The starting design was a 93-residue helical minibinder set against RuvC from Eubacteriales, an endonuclease that resolves DNA crossover junctions.

Target sequence: MKILAVDQARHGAWAVYDYEVKKLLDYGTWGFDSKNYTFEQAILHIEALLSEVIRTHDIDAVFLEDIQLRKNVQSFKKLAQLQGVLVNMCEKTNILYNLVAPTQWQNYCKARGRTTKEIKSKITSVEPTGKKTSKILSLQAARDIYGIVTENDNLADAVMIGHYVVNNIKIGSEDDFNEKERDD

Starting binder sequence: MSDDDEGEFDLLPQLKKFLARRIIKYIKEIPNVDYKNKEEVEKQAKKLFKAQEKSLAKQLRKFGIKSDEEVKKLLKKMEKKIVKEVVEEFKKQ

Modelled complex:
């Protein structure tokens, strides 16, 4: 089974995993900045790019980062629009998909801290100058687990979303394998 | 129900939904089906499910279900739930 993990925004990334062997197979990034693209134009390009990734890698399931409520209502609204387009892309083409809560993958991957002191206590390497401490934990995890050395926060996030996902897929519940329904 | 289960992604519900959509589409393409006749709709839904059963078994194994017996049990439960959903959908029309 091949899965696609996505960190979607104007600047974003994707990562492809083999679920059965828990292996990172491929990844990529994009950037559709506001100087060159309206947000609506960026949405069209992101959908087209991800549709091509799904086709060329024979993706069985897509995992999109879920939106979080933020102080900037305009940014939240735009991210919700992009999410809706990508969900519709999956629904129209019958591609399996799920939304991944940011706090869930961040907690699983130890890529989260609520204070600067907590974040700094988790850092195990010399930081690049100028990076926010919260971004460093995701970059560090992607390097330590997958050998991905990058300054691109979106790539690190997509890789770590995929890491969380491949360890948390299941097929059905106990009720789906329970023989009690057979007596109907 | 436990905190340990909150992070899991169950793909089976979407798989069932998409299969039911496909079967509904195919039944609509069969001439002279009485959509209000539960038994006729059930017959067509079961036939169409059986036609896809080998492909579906292969997909279930991709999800890590290695036991032929478990695949067979799950296919039987999926058939029952999908046929019921298809019948209910045609009752609404």

The binder's N-terminal loop ran along target residues 168 to 172, and its first helix lay against target residues 91 to 97. The second helix reached target Met1, Asp60 and Leu96, while the third met the target's acidic tail. All structures and effects described here were predicted computationally and judged at the interface, not measured.

The first design changed phenylalanine 9 to alanine and phenylalanine 18 to methionine. Binder Phe9, in the loop, had nestled among target Phe63, Val100, Tyr164, Val165 and Ile169, while Phe18, in the first helix, had rested on target Asn94, Ile95 and Leu96. This binder was predicted to engage the target far less tightly than the start. No reliable pose emerged. Alanine probably left the hydrophobic pocket unfilled, though either mutation could have contributed.

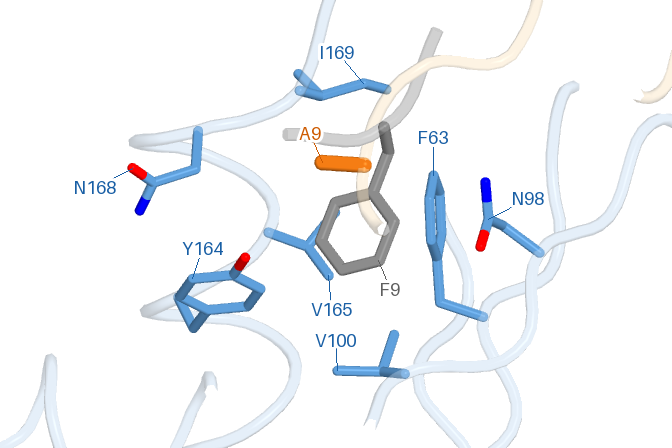
Phenylalanine 9 to alanine near target Phe63, Val100 and Tyr164, with the old side chain gray, the new one orange and target residues blue. Dashes in these pictures mark polar contacts in a single prediction; some don't hold up in repeat predictions, and the text doesn't count them.

Next came leucine 12 to valine and glutamine 14 to asparagine, both in the first helix. Binder Leu12 had touched target Gly172 and Asp176, and Gln14 had hydrogen-bonded to the backbone of target Tyr97. The pair was computed to be strongly affinity-reducing. The complex could not be placed with confidence, perhaps because the shorter side chains fell short of their partners.

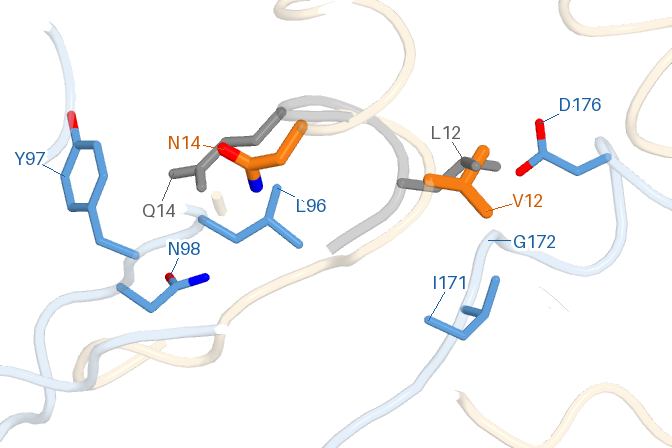
Leucine 12 to valine and glutamine 14 to asparagine, overlaid on the starting pose near target Tyr97, Gly172 and Asp176.

Glutamine 14 to asparagine was then paired with lysine 16 to arginine. Beside Gln14 and its bond to target Tyr97, binder Lys16 had formed a salt bridge with target Asp176. In predicted binding, this was a large step backward, and the pose was again uncertain. Since arginine kept the charge, suspicion fell on the recurring asparagine.

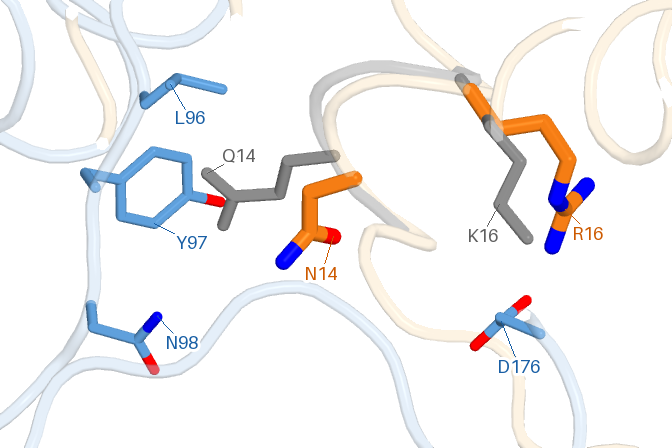
Glutamine 14 to asparagine and lysine 16 to arginine, overlaid on the starting pose near target Tyr97 and Asp176.

Another design combined glutamate 8 to arginine with leucine 60 to glutamine. Binder Glu8, in the loop, had made a salt bridge with target Lys170, whereas Leu60, in the second helix, had only grazed target Ile171. The binder was expected to hold the target far less tightly, and it found no dependable pose. Either the charge reversal or a disturbance of the binder's own packing could have been responsible.

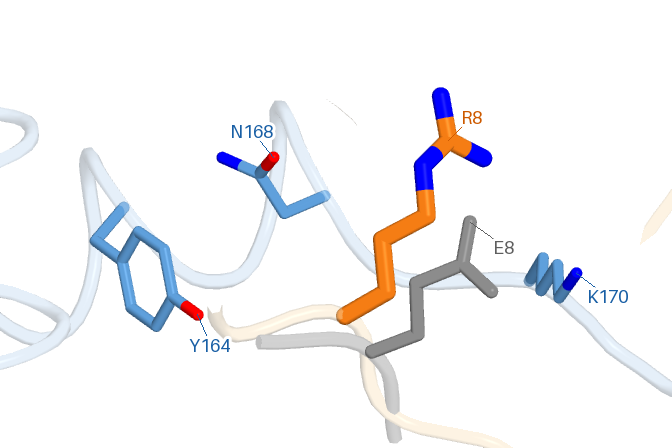
Glutamate 8 to arginine beside target Tyr164, Asn168 and Lys170.

Aspartate 10 to proline and leucine 11 to lysine altered the entry to the first helix. Binder Asp10 had hydrogen-bonded to the backbone of target Gly172, and Leu11 had sat against target Met1, Leu96 and Ile169. Modelling classed the pair as sharply affinity-reducing, with no trustworthy pose. Lysine would put a charge on a greasy patch, and proline might have constrained the loop.

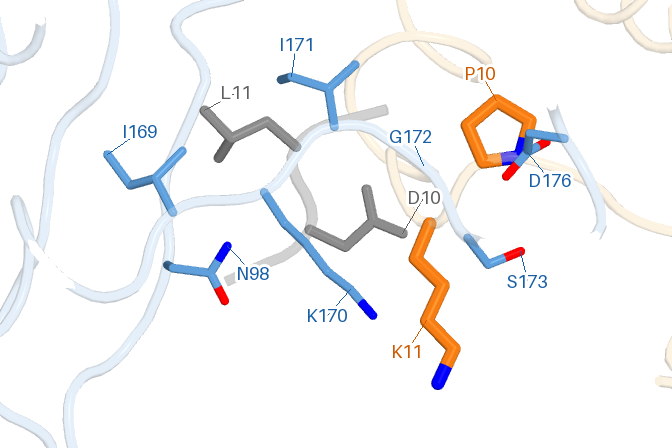
Aspartate 10 to proline and leucine 11 to lysine, overlaid on the starting pose near target Ile169, Lys170 and Gly172.

Lysine 16 to glycine was tried with lysine 81 to valine. From the first and third helices, both binder lysines had formed salt bridges with target Asp176. For predicted binding, this was neither a gain nor a loss, and the start remained the current lead. The pose shifted, Val81 met target Phe177, and binder Leu12 gained a backbone hydrogen bond with target Ile171. The salt bridges were apparently dispensable, or offset by the new contacts.

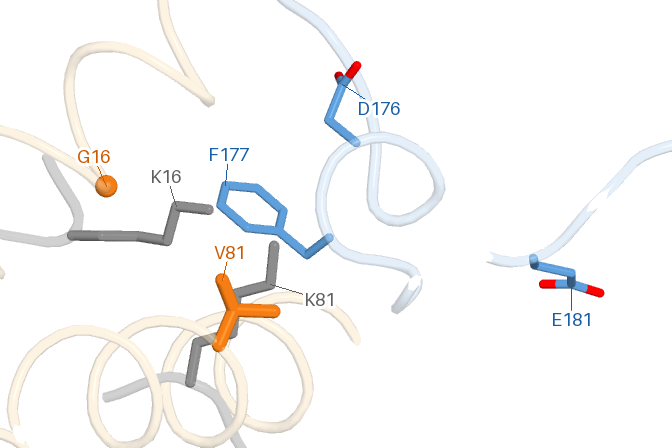
Lysine 16 to glycine and lysine 81 to valine near target Asp176 and Phe177.

Glutamine 14 to alanine came with phenylalanine 18 to threonine. The original binder residues had together covered target residues 94 to 97. This design was predicted to bind much less tightly than the current lead and had no well-defined pose. Both replacements were probably too short to maintain that coverage.

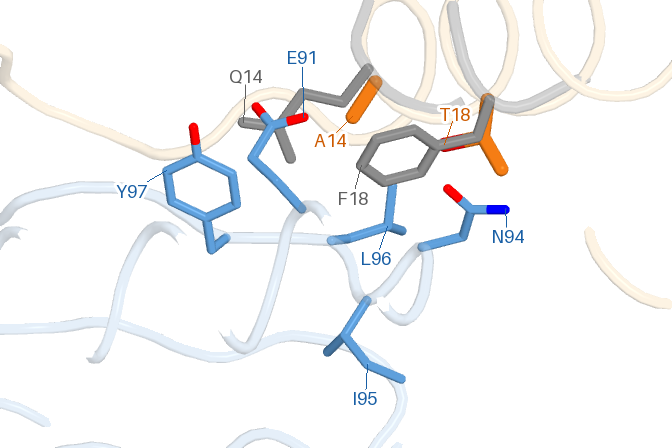
Glutamine 14 to alanine and phenylalanine 18 to threonine, overlaid on the starting pose near target Ile95, Leu96 and Tyr97.

Phenylalanine 18 to glutamine was combined with leucine 74 to isoleucine. Binder Phe18 had lain on target residues 94 to 96, and Leu74, in the third helix, on target Asp176 and Phe177. The pair was computed to be affinity-enhancing, and this design became the current lead. In a shifted pose, Gln18 hydrogen-bonded to the backbone of target Ile95 and Tyr97, while Ile74 settled against target Ser173 and Glu174. Binder Leu12 gained a backbone bond with target Ile171 and contact with Phe177. A long amide plausibly suited the exposed strand edge, although neither mutation could be credited alone.

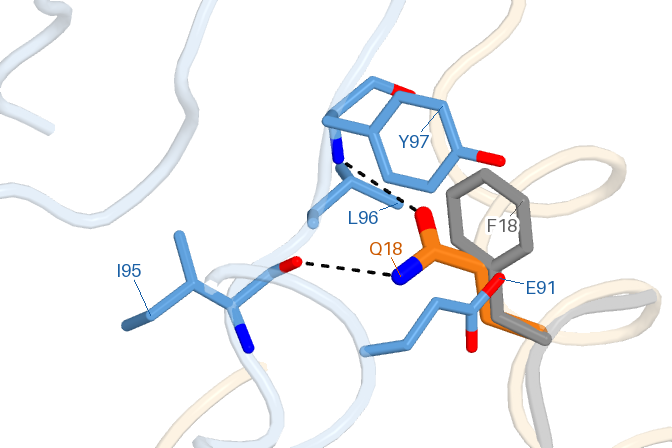
Phenylalanine 18 to glutamine near target Ile95, Leu96 and Tyr97, with the old binder overlaid on the new pose.

On that background, aspartate 10 to asparagine joined lysine 62 to methionine. Binder Asp10 now only brushed target Lys170, while Lys62, in the second helix, formed a salt bridge with target Asp60. Predicted binding took a large step backward. Both new residues made only glancing contacts, and binder Ile74 lost its hold on the target. The missing salt bridge was one likely cause.

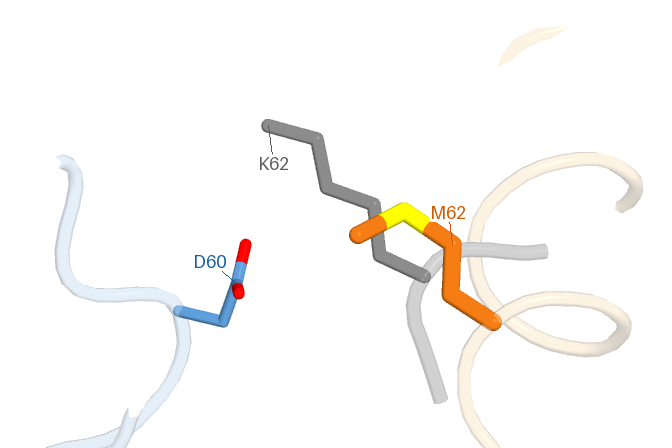
Lysine 62 to methionine beside target Asp60.

Glutamate 8 to arginine returned, this time with lysine 81 to arginine. In the current lead, binder Glu8 had skimmed target Tyr164 and Asn168, and Lys81 had leaned on target Phe177. This binder was predicted to engage the target more tightly and became the current lead. Arg8 sat near the like-charged target Lys170 and Arg81 had no lasting contact, so the interface did not explain the gain. The earlier setback with Arg8 may have reflected its partner mutation or the older pose.

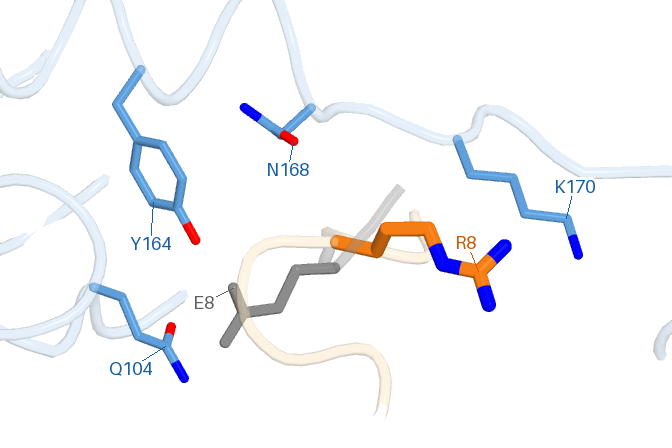
Glutamate 8 to arginine near target Gln104, Tyr164, Asn168 and Lys170.

Glutamine 59 to methionine and phenylalanine 63 to methionine both fell in the second helix. Binder Gln59 had hardly reached the target, whereas binder Phe63 had pressed on target Met1, Leu96 and Ile171. The pair was modelled as affinity-reducing. Met59 picked up target Asp60, but Met63 only grazed the hydrophobic patch, which a flexible chain probably covered less well than a ring.

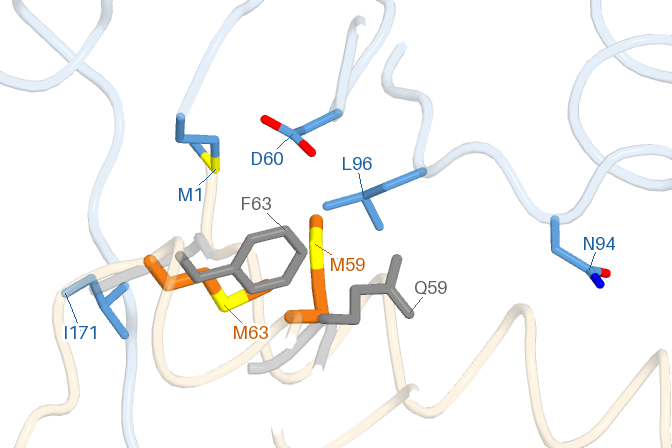
Glutamine 59 to methionine and phenylalanine 63 to methionine near target Met1, Asp60, Leu96 and Ile171.

Aspartate 5 to serine accompanied glutamine 14 to alanine. Binder Asp5, in the loop, had no stable contact, while Gln14 had touched target Leu96 and bonded to the Tyr97 backbone. In expected binding, this was a step back from the current lead. Ser5 stayed free and Ala14 scarcely reached the target, making the lost hydrogen bond the likelier explanation.

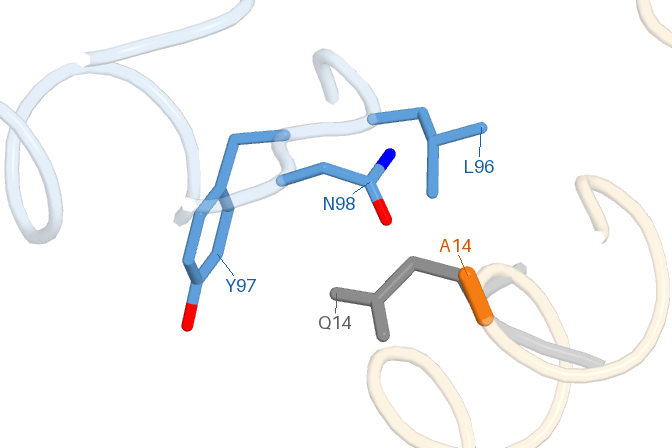
Glutamine 14 to alanine beside target Leu96, Tyr97 and Asn98.

Lysine 62 to glutamine was paired with lysine 84 to tyrosine. Binder Lys62 had formed a salt bridge with target Asp60, and Lys84, in the third helix, another with target Glu179. The binder was predicted to grip far less tightly than the current lead. Gln62 still touched target Asp60, but Tyr84 found no regular partner. Both salt bridges were gone, suggesting that these acidic sites preferred positive charge.

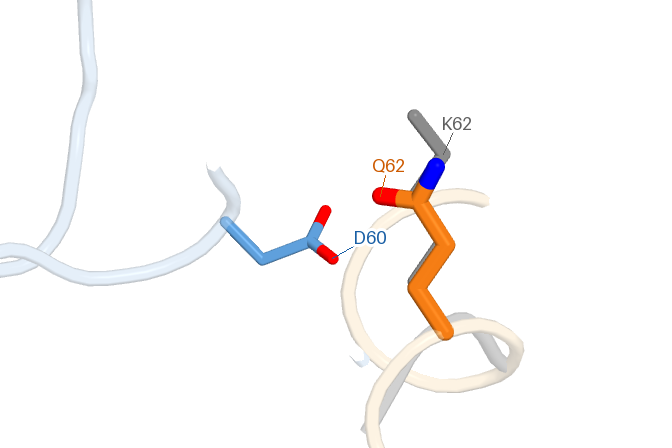
Lysine 62 to glutamine beside target Asp60.

Arginine 21 to tyrosine came with phenylalanine 63 to tyrosine. Binder Arg21, in the first helix, had formed a salt bridge with target Glu91 and a hydrogen bond with Tyr97, while binder Phe63 had covered target Met1, Leu96 and Ile171. The computed effect was strongly affinity-reducing. Tyr21 merely rested on target Glu91, and Tyr63 lost target Leu96. The missing charge and a hydroxyl on a nonpolar patch could each have mattered.

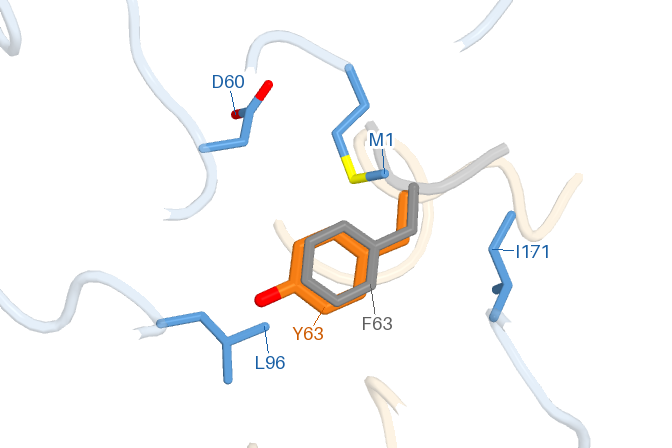
Phenylalanine 63 to tyrosine near target Met1, Leu96 and Ile171.

Leucine 12 to lysine and leucine 15 to arginine added charge to the first helix. Binder Leu12 had lain against target Gly172, Ser173 and Phe177, and Leu15 had lightly touched target Leu96. In predicted binding, this was a major step backward, with no credible pose. The charges probably suited neither the nearby hydrophobic surface nor the binder's own packing.

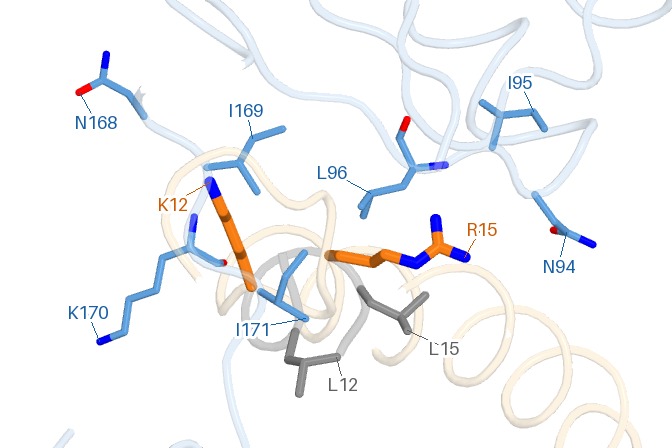
Leucine 12 to lysine and leucine 15 to arginine, overlaid on the lead's pose near target Leu96, Ile169 and Ile171.

Arginine 22 to asparagine was tried with methionine 78 to phenylalanine. Binder Arg22, in the first helix, had touched and hydrogen-bonded to target Asn94, and Met78, in the third, had met target Phe177. This binder was expected to engage the target much less tightly. Asn22 kept the hydrogen bond and Phe78 the contact, while small losses appeared at binder Pro13 and Ile74. These changes did little to explain so large a drop.

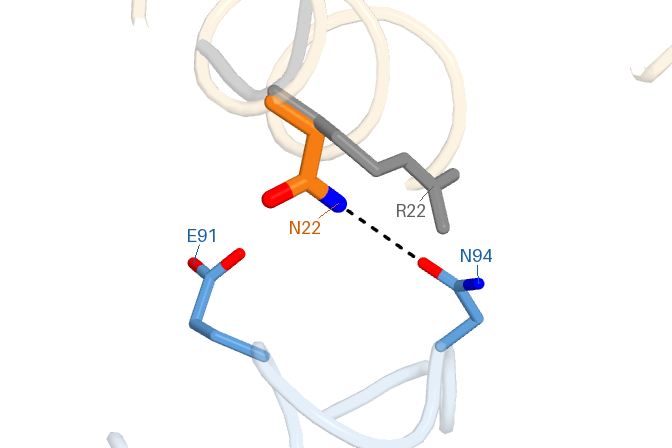
Arginine 22 to asparagine near target Glu91 and Asn94.

Phenylalanine 9 to isoleucine joined arginine 21 to valine. Binder Phe9 had filled the pocket around target Val100 and Tyr164, and Arg21 had bonded to target Glu91 and Tyr97. The pair was predicted to be affinity-reducing. Ile9 kept the backbone hydrogen bonds but no longer packed against target Val100, Asn168 or Ile169, and Val21 lost steady contact. A less complete fit and the missing salt bridge may both have contributed.

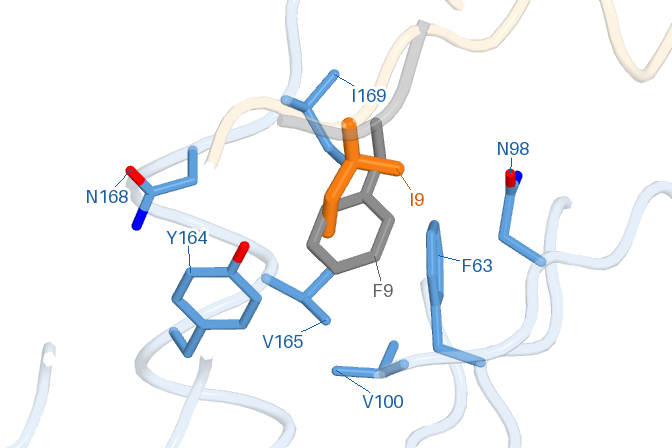
Phenylalanine 9 to isoleucine among target Phe63, Val100, Tyr164, Val165 and Ile169.

Isoleucine 74 to asparagine and methionine 78 to arginine changed one face of the third helix. Binder Ile74 had rested on target Ser173 and Glu174, and Met78 on target Phe177. Modelled binding fell far behind the current lead, and no convincing pose was found. Despite its acidity, the target's tail seemed to need nonpolar partners here, though the binder's fold may also have suffered.

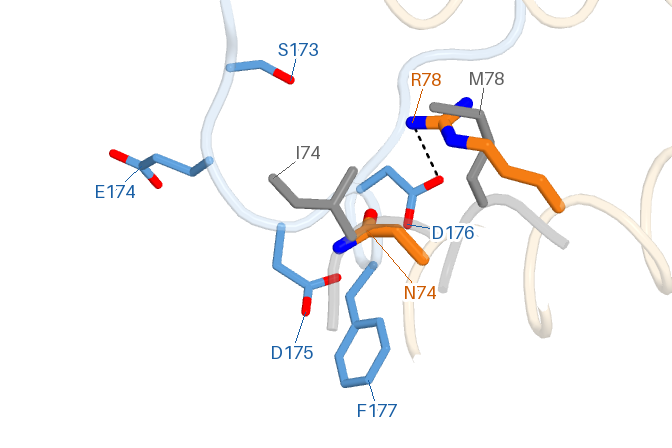
Isoleucine 74 to asparagine and methionine 78 to arginine near target Ser173, Glu174 and Phe177.

The best design overall carried glutamate 8 to arginine, phenylalanine 18 to glutamine, leucine 74 to isoleucine and lysine 81 to arginine. It had a confidently modelled interface and was predicted to bind far better than the start.

Final binder sequence: MSDDDEGRFDLLPQLKKQLARRIIKYIKEIPNVDYKNKEEVEKQAKKLFKAQEKSLAKQLRKFGIKSDEEVKKILKKMEKRIVKEVVEEFKKQ

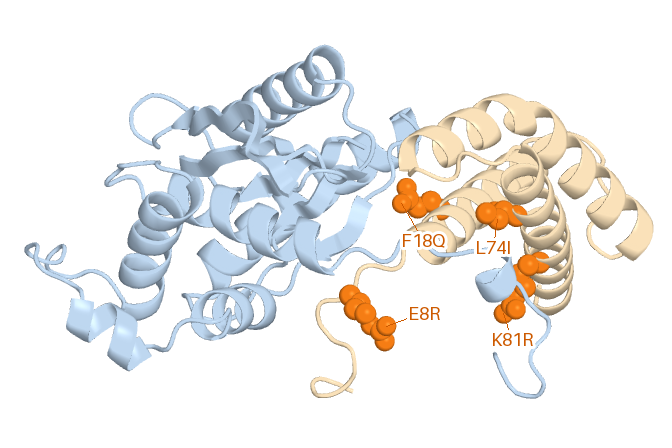
The whole final complex, with the target pale blue, the binder pale orange and the side chains that differ from the start as orange spheres.

Because mutations came in pairs, preferences at single positions remained inferences. The predictions favored phenylalanine at binder position 9, in the pocket by target Tyr164, and leucine at 11 and phenylalanine at 63 over target Met1, Leu96 and Ile171. Backbone hydrogen bonds from binder residues 9, 11 and 12 secured target residues 168, 170 and 171. Glutamines at binder positions 14 and 18 suited the backbone of target Ile95 and Tyr97, while nonpolar Leu12, Ile74 and Met78 held the target's tail.

Positive charge was favored at binder positions 21, 62 and 84, facing target Glu91, Asp60 and Glu179, and Arg22 was best retained beside target Asn94. Salt bridges to target Asp176 appeared optional, and the value of Arg8 and Arg81 went unexplained. The predictions argued against shrinking binder residues 9 or 14, neutralizing those three charge pairs, or placing polar and charged groups on the binder's hydrophobic face.